# Side-chain changes in a minibinder for a Botryosphaeriales protein

The target was a ribosomal protein/NADH dehydrogenase domain-containing protein from Botryosphaeriales.

Target sequence (possibly a single domain): MPTLGQRMFKMKELLAVRLGPGAAVLPKDVKRISMRFAPKIDDGHRGPKKFFRHMLPRLKYRNPALPITVDRTAAQSDPAVLNVVFDGSSNGTAATPAATQPSGATTDRVVTIQMKHKSESEILQQLYEVTGAQEVEPTDLEKEELRQLAERKERSRRDSERMAEVNRQRKREAEMLAAARGEAGIGAA

Starting binder sequence: QELEDLKLFADWAKEQYPSFQEDDEEGGEEDKEEDKEEKEFWKELVEIIEEVIEEYEREERLQ

The predicted pose of the binder on its target:
């Protein structure tokens, strides 16, 4: 049986996807979501890139059947857009019957959020306003687990920085040794 | 139903994994390092989800 520690570690990693900014259940009238932004962070695409990395996984986890597509082929000068497509069968059952909208196929409503030059938090807030979604509140236990997870990730990052420094030192020593050998082979300067 | 939901998430996450695999055209050192970290995040996430899926499937067979 996998060790309890390994199972707890895996479940704790999922907690960071199940909870946090973006972890919200969208209303049923949201039919699909699509994003388009550029692959580099330049010219206002940093926020869209951070939203994609940190918040979108949480949103998809809470809405597994919802189609969410990401297109990173935009040019750096292009707009960064988040399209929310709503089912045209509509809210407001008390609204006048489809007198102005022909056919039972009301056209899907598309709301576009301009992401360029916005932070990931601003993008998320606009998504919540457009959809009316509410973020899932963690329990007290889940808050503590999230804090412990954050501390562990910070410690791991510090350890990685220490290892990177050690590796740079080793590489510099190897380069100095190679230069010394080349110098000795040609004649000491 | 949880298993099915996890499979949908895993399939979606795999689609994101190759979304920025273009060659290193240009881009500063920061962009390259950030893209590498992003790929590692998505890879690890998929691995975690697939391990959880396998555990669910193993438990179902033992039941």
């Amino acid at each position: 049986m996998p060790t309890l520690g390994q199972r707890m570690f895996k479940m704790k990693e999922l907690l960071a996807v199940r909870l946090g900014p973006g972890a919200a259940v969208l209303p049923k009238d949201v039919k699909r979501i699509s994003m388009r932004f550029a692959p580099k962070i330049d010219d206002g695409h940093r926020g869209p890139k951070k939203f994609f990395r940190h918040m979108l996984p949480r949103l998809k986890y809470r809405n597994p059947a919802l189609p969410i597509t990401v297109d990173r082929t935009a040019a750096q000068s292009d707009p960064a857009v988040l399209n929310v497509v709503f089912d045209g069968s509509s809210n407001g059952t008390a609204a006048t019957p489809a007198a102005t909208q022909p056919s039972g196929a009301t056209t899907d409503r598309v709301v576009t959020i301009q992401m360029k030059h916005k932070s990931e938090s601003e993008i998320l807030q606009q998504l919540y306003e457009v959809t009316g979604a509410q973020e899932v509140e963690p329990t007290d236990l889940e808050k503590e687990e999230l804090r412990q997870l954050a501390e562990r990730k910070e410690r791991s990052r510090r350890d990685s920085e220490r290892m990177a420094e050690v590796n740079r030192q080793r590489k510099r020593e190897a380069e100095m040794l190679a230069a010394a050998r080349g110098e000795a082979g040609i004649g000491a300067a | 139903q949880e298993l099915e939901d996890l499979k949908l998430f895993a399939d979606w996450a795999k689609e994101q994994y190759p979304s920025f695999q273009e060659d290193d055209e240009e881009g500063g050192e920061e962009d390259k390092e950030e893209d590498k970290e992003e790929k590692e995040f998505w890879k690890e996430l998929v691995e975690i989800i697939e391990e959880v899926i396998e555990e669910y499937e193993r438990e179902e067979r033992l039941q």

All structures and binding outcomes below were computed, and none was measured.

## 1. Binder positions 6, 31, 34 and 37

The first design had isoleucine in place of Leu6, glutamate in place of Asp31, leucine in place of Glu34 and lysine in place of Glu37. It scored level with the parent (the best design so far, here the starting binder), which was retained.

In the first helix, Ile6 only grazed target Tyr61, against which leucine had rested. In the second, the longer Glu31 added a salt bridge to target Lys49 but remained near the like-charged target Asp42. Glu31 and Leu34 both met target Ile41, while Lys37 brushed target Arg53. Gains and losses may have cancelled.

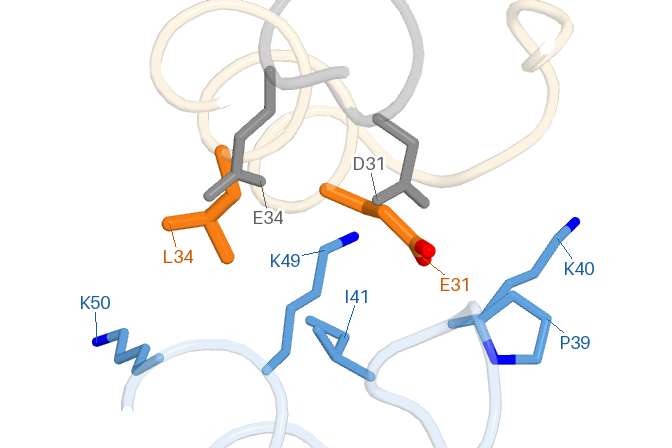
Glutamate in place of Asp31 and leucine in place of Glu34 near target Lys40, Ile41 and Lys49, with old side chains gray, new ones orange and target residues blue. Throughout, dashed lines are the polar contacts of just the one model drawn; some don't hold up in repeat predictions, and the text doesn't count them.

## 2. Binder position 12

With leucine in place of Trp12, the design was predicted to bind more weakly than the parent and was dropped.

From the first helix, tryptophan had lain against target Leu56, Pro57, Lys60 and Ile68 and donated a hydrogen bond to the Ile68 backbone. Leucine, smaller and without a side-chain donor, kept only Pro57 and Lys60. The binder also moved, its Asp5 and Leu6 leaving target Pro64 and Tyr61. This suggested that the indole ring helped anchor the helix.

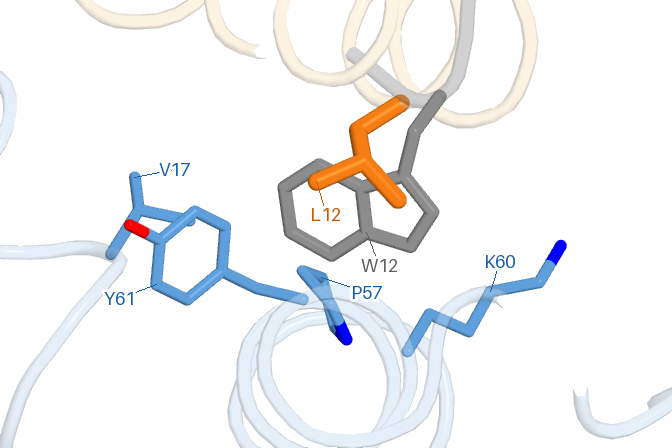
Leucine in place of Trp12 near target Pro57 and Lys60, with the parent superposed on the new pose.

## 3. Binder positions 9, 12, 31 and 49

This design combined tryptophan in place of Phe9, glutamate in place of Trp12, lysine in place of Asp31 and valine in place of Ile49. It came out far behind in the prediction and was discarded.

The binder could not be placed reliably, so only the old contacts were informative. Phe9 had covered target Pro57, Lys60 and Tyr61, Asp31 had touched target Lys40, and Ile49 had met target Leu14. Putting a charge in the largely nonpolar site of Trp12 was a plausible cause, though not an isolated one.

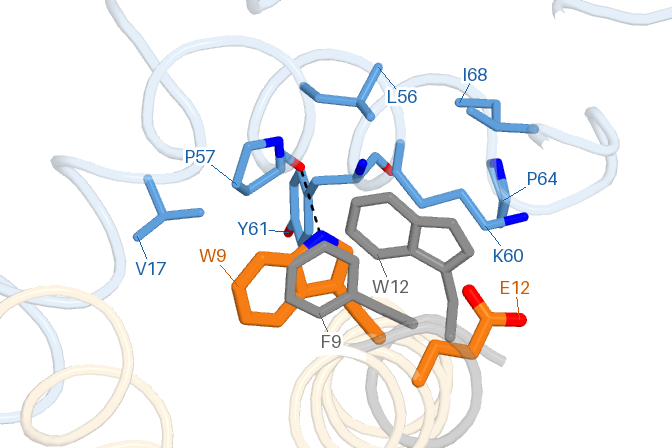
Tryptophan in place of Phe9 and glutamate in place of Trp12, with target Leu56, Pro57, Lys60, Tyr61 and Ile68.

## 4. Binder positions 31, 38, 45 and 49

The second helix received glutamate in place of Asp31, valine in place of Glu38, phenylalanine in place of Leu45 and valine in place of Ile49. The design scored below the parent and was not kept.

The binder settled differently. Glu31 paired with target Arg46 and Lys50, and Phe45 spread over target Glu13, Leu14, Ala16 and Val17. However, Val38 could not maintain the salt bridge to target Arg72, Val49 scarcely reached target Leu14, and binder Glu30 and Asp35 lost their salt bridges. The new contacts apparently did not compensate.

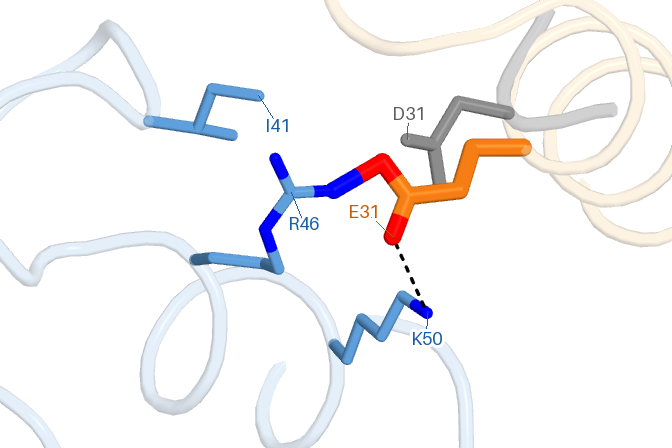
Glutamate in place of Asp31 near target Arg46 and Lys50, with the parent superposed on the new pose.

## 5. Binder positions 5, 25, 45 and 55

Lysine in place of Asp5, alanine in place of Glu25, phenylalanine in place of Leu45 and aspartate in place of Glu55 gave a design that fell behind in the prediction. The parent stood.

Lys5 still touched target Pro64, loop position 25 stayed clear of the target, and position 55 remained marginal. Phe45 lay against target Glu13, Leu14 and Val17, whereas leucine had just skimmed Val17, and binder Phe41 lost target Pro57. The larger ring may have displaced its neighbor, but it was never tested alone.

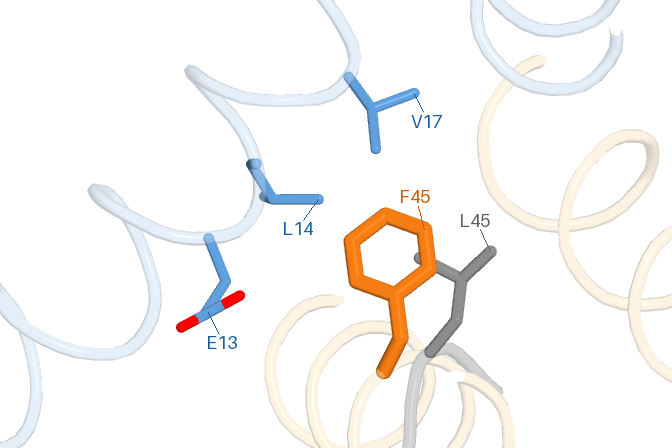
Phenylalanine in place of Leu45 beside target Glu13, Leu14 and Val17.

## 6. Binder position 27

Leucine in place of Gly27 left predicted binding about the same and was not adopted.

In the loop between the helices, the added side chain leaned against target Lys40, which glycine had hardly reached. Meanwhile, binder Glu38 lost touch with target Phe52. A nonpolar contact with a flexible lysine probably offered little.

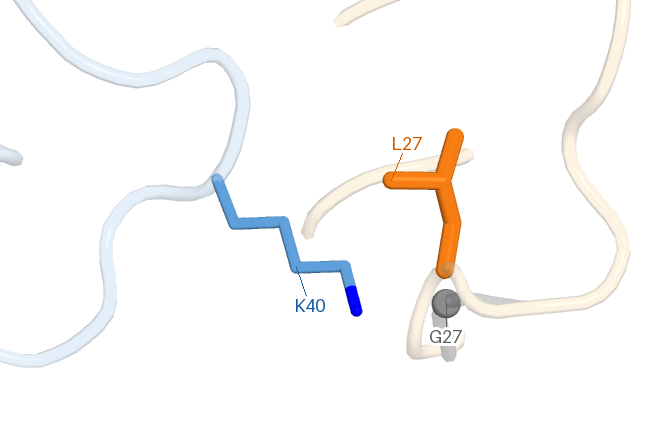
Leucine in place of Gly27 beside target Lys40.

## 7. Binder position 38

A design with aspartate in place of Glu38 scored on a par with the parent, which was kept.

Glutamate had touched target Phe52 and paired with target Arg72. The shorter aspartate paired with target Arg53 instead, and binder Glu55 gained a salt bridge to target Arg7. Either acid could apparently find a partner on this basic surface.

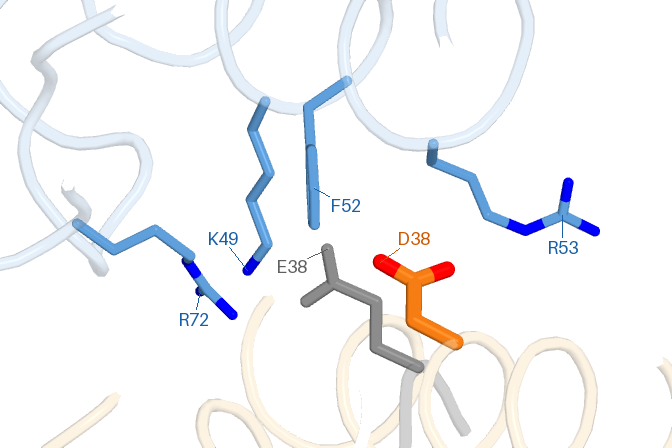
Aspartate in place of Glu38 among target Phe52, Arg53 and Arg72.

## 8. Binder position 42

With tyrosine in place of Trp42, the design came out even in the prediction and did not replace the parent.

Tyrosine preserved the second helix's contacts with target Phe52 and Pro57 and added a hydrogen bond to the Phe52 backbone. Elsewhere, binder Phe20 reached target Phe52 and binder Glu37 paired with target Arg53, but binder Leu6 and Glu38 lost contacts. Both rings seemed to suit the site.

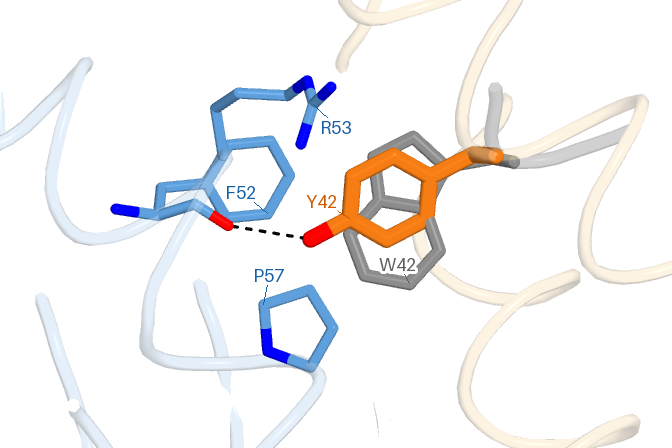
Tyrosine in place of Trp42 near target Phe52, Arg53 and Pro57.

## 9. Binder positions 5, 8, 16 and 41

This design carried tyrosine in place of Asp5, tryptophan in place of Leu8, aspartate in place of Gln16 and valine in place of Phe41. It scored far below the parent and was set aside.

No dependable binding arrangement emerged. Asp5 and Leu8 had flanked target Pro64, Gln16 had touched target Phe52, and Phe41 had spanned target Arg53 and Pro57. Crowding at the first two positions, a charge at the third or the missing ring could each have contributed.

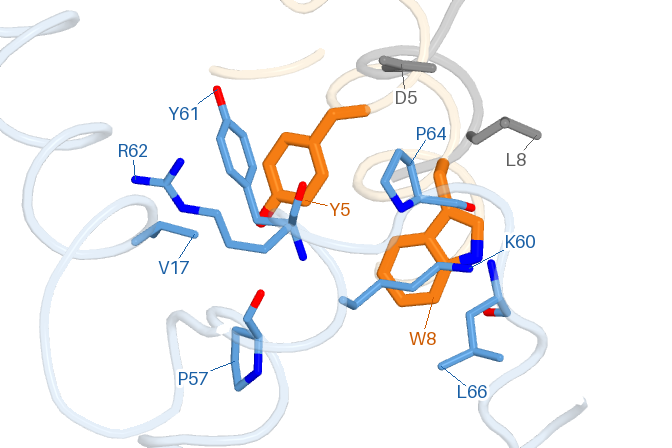
Tryptophan in place of Leu8 and tyrosine in place of Asp5 near target Tyr61 and Pro64, with the variant superposed on the parent's pose.

## 10. Binder positions 7, 38, 41 and 42

The changes were arginine in place of Lys7, aspartate in place of Glu38, tyrosine in place of Phe41 and tyrosine in place of Trp42. The design was predicted to bind more tightly and became the parent, carrying all four forward.

Position 7 had no persistent contact before or after. Asp38 again paired with target Arg53, and Tyr42 again hydrogen-bonded to the backbone of target Phe52. Tyr41 kept target Arg53 but gave up Pro57. Binder Ser19, Phe20 and Gln21 gained contacts with target Arg72, Phe52 and Pro39, respectively. Since Asp38 and Tyr42 had each been neutral alone, the gain presumably required another of the changes or their combination.

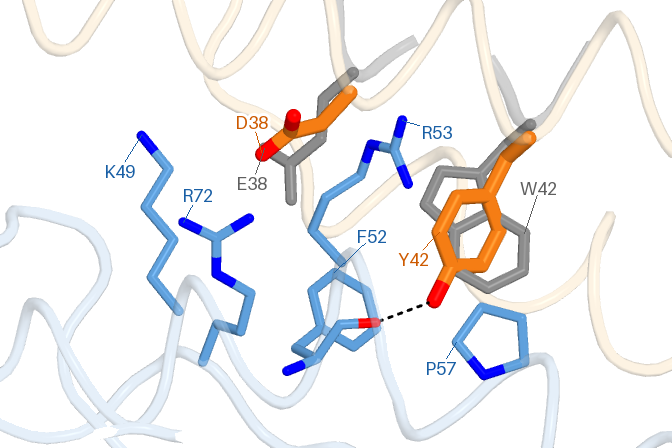
Aspartate in place of Glu38 and tyrosine in place of Trp42, with target Phe52, Arg53, Pro57 and Arg72.

## 11. Binder position 41

Phenylalanine in place of Tyr41 put the design behind the new parent in the prediction, so tyrosine stayed.

Both rings rested against target Arg53, and the contacts did not explain the difference. The reversal nevertheless isolated the hydroxyl group as useful in this background, perhaps because a more polar ring suited the charged surroundings.

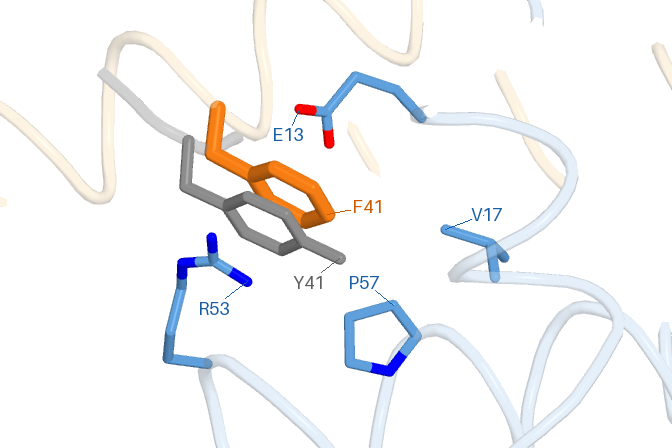
Phenylalanine in place of Tyr41 near target Arg53 and Pro57.

## 12. Binder positions 9, 35, 49 and 59

With glutamine in place of Phe9, arginine in place of Asp35, lysine in place of Ile49 and glutamine in place of Glu59, predicted binding was far weaker. None of the changes was kept.

The binder's position became uncertain. Polar side chains had replaced Phe9, which contacted target Val17, Pro57, Lys60 and Tyr61, and Ile49, which contacted target Leu14. Asp35 had paired with target Lys49 and Arg72, which would likely repel arginine, and Glu59 with target Arg7. These possible costs could not be separated.

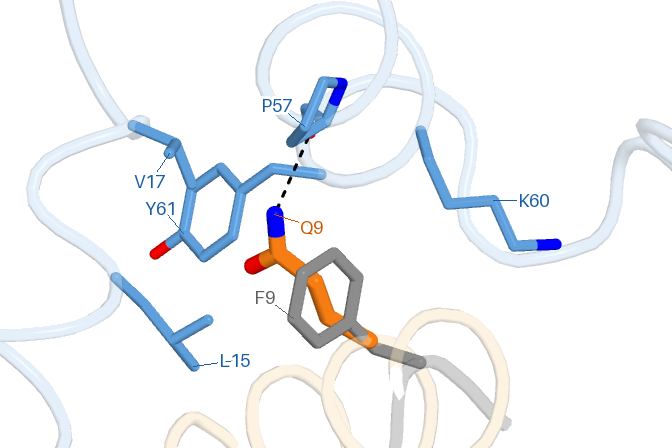
Glutamine in place of Phe9, with target Val17, Pro57, Lys60 and Tyr61.

## 13. Binder positions 6, 12, 30 and 34

Valine in place of Leu6, methionine in place of Trp12, tyrosine in place of Glu30 and glycine in place of Glu34 together scored far below the parent, which remained.

The complex was too uncertain to assign new contacts. Leu6 had met target Tyr61, and Glu30 had only grazed target Arg46. Methionine could not supply the indole's hydrogen bond to target Ile68. Glycine removed salt bridges to target Arg46 and Lys49 and may also have loosened the second helix.

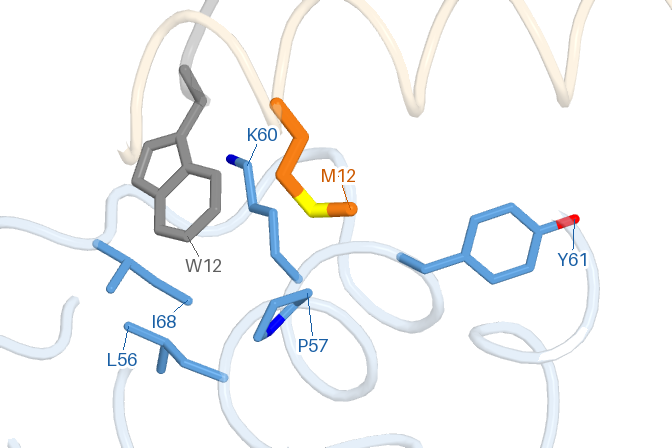
Methionine in place of Trp12, with target Leu56, Pro57, Lys60, Tyr61 and Ile68.

## 14. Binder positions 12, 20, 21 and 49

This design had methionine in place of Trp12, arginine in place of Phe20, serine in place of Gln21 and valine in place of Ile49. It finished far behind in the prediction and was dropped.

Again, no trustworthy placement was found. In the parent's loop, Phe20 had touched target Phe52 and Gln21 target Pro39, while Ile49 had met target Leu14. Losing Trp12 was a likely contributor, given design 2, although the other changes may have deepened the loss.

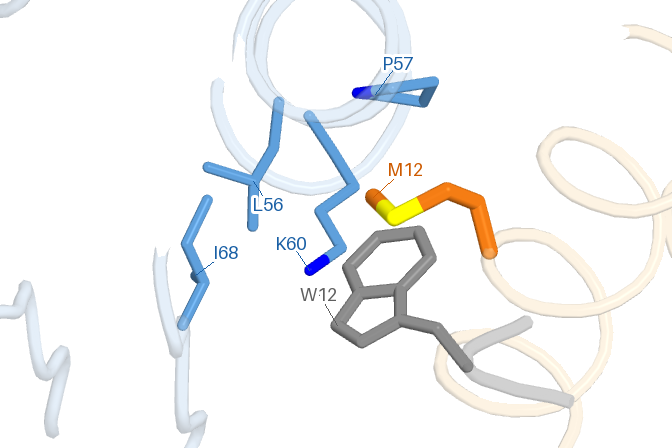
Methionine in place of Trp12 near target Leu56, Pro57, Lys60 and Ile68.

## 15. Binder position 56

With arginine in place of Tyr56, the design came out ahead in the prediction and became the parent.

Late in the second helix, tyrosine had lain against target Arg7, whereas arginine made no lasting contact. Binder Glu34 drew against target Lys49, and binder Glu44 reached target Phe9, though it also approached the like-charged target Glu13. The contacts gave no clear explanation. Arginine may have acted indirectly, for example by stabilizing a helix rich in glutamate.

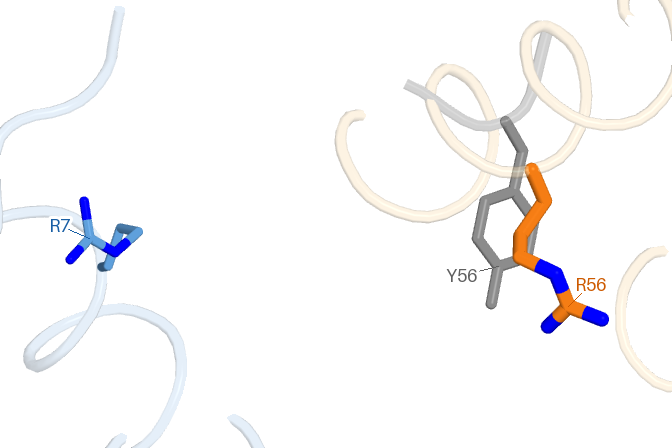
Arginine in place of Tyr56, shown with target Arg7.

## 16. Binder position 48

Leucine in place of Ile48 scored about the same as the parent and was not retained.

Both isomers, in the second helix, contacted target Lys10, Glu13 and Leu14, suggesting tolerance of either shape. Binder Glu44 moved away from target Phe9 and Glu13, giving up a contact along with a possible repulsion.

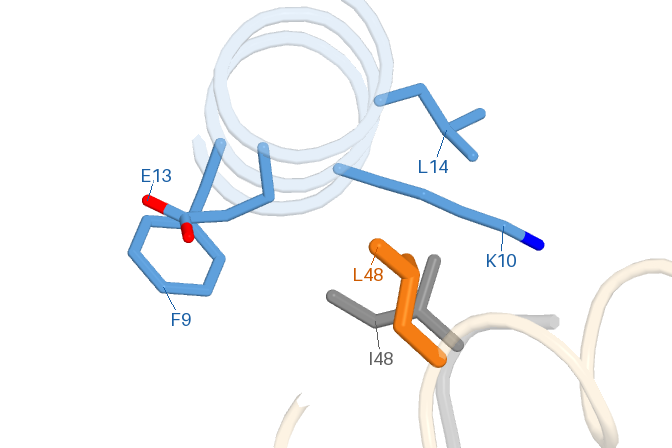
Leucine in place of Ile48 beside target Phe9, Lys10, Glu13 and Leu14.

## The final design and the target's preferences

Design 15 was the best overall. It was predicted to bind far more tightly than the starting binder, with a confidently modelled interface, and carried Arg7, Asp38, Tyr41, Tyr42 and Arg56.

Final binder sequence: QELEDLRLFADWAKEQYPSFQEDDEEGGEEDKEEDKEDKEYYKELVEIIEEVIEEREREERLQ

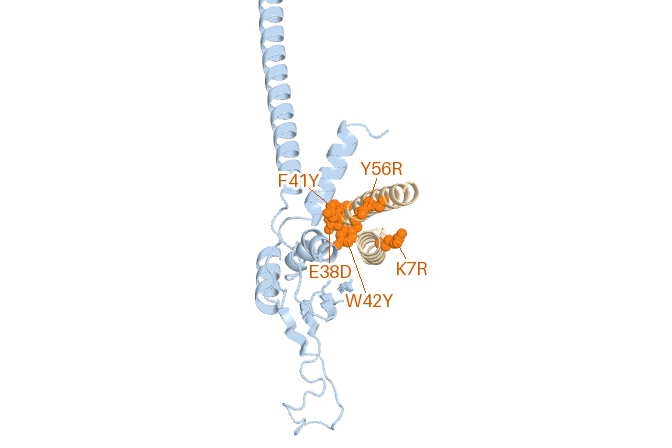
The final complex, with the target pale blue, the binder pale orange and side chains that differ from the start as orange spheres.

The predictions favored an aromatic core along the target surface from Phe52 to Tyr61. Binder Trp12 supplied broad nonpolar contact and a hydrogen bond to the backbone of target Ile68. Binder Phe9 covered the adjacent patch, although it was never changed alone. Binder position 41 favored tyrosine over phenylalanine beside target Arg53, while position 42 accepted tyrosine or tryptophan against target Phe52 and Pro57.

Around this core, the best model placed acidic binder residues 34, 35 and 38 against target Lys49, Arg53 and Arg72, and acids at 51 and 55 against target Lys10. Binder position 48 accepted isoleucine or leucine near target Leu14, and position 56 favored arginine over tyrosine despite the lost contact.

The predictions argued most clearly against replacing binder Trp12. Phenylalanine at binder position 45, valine at 49, and loss of the acid at 35 or 38 also appeared only in designs that fell behind, but always alongside other changes, so the case for avoiding them was less certain.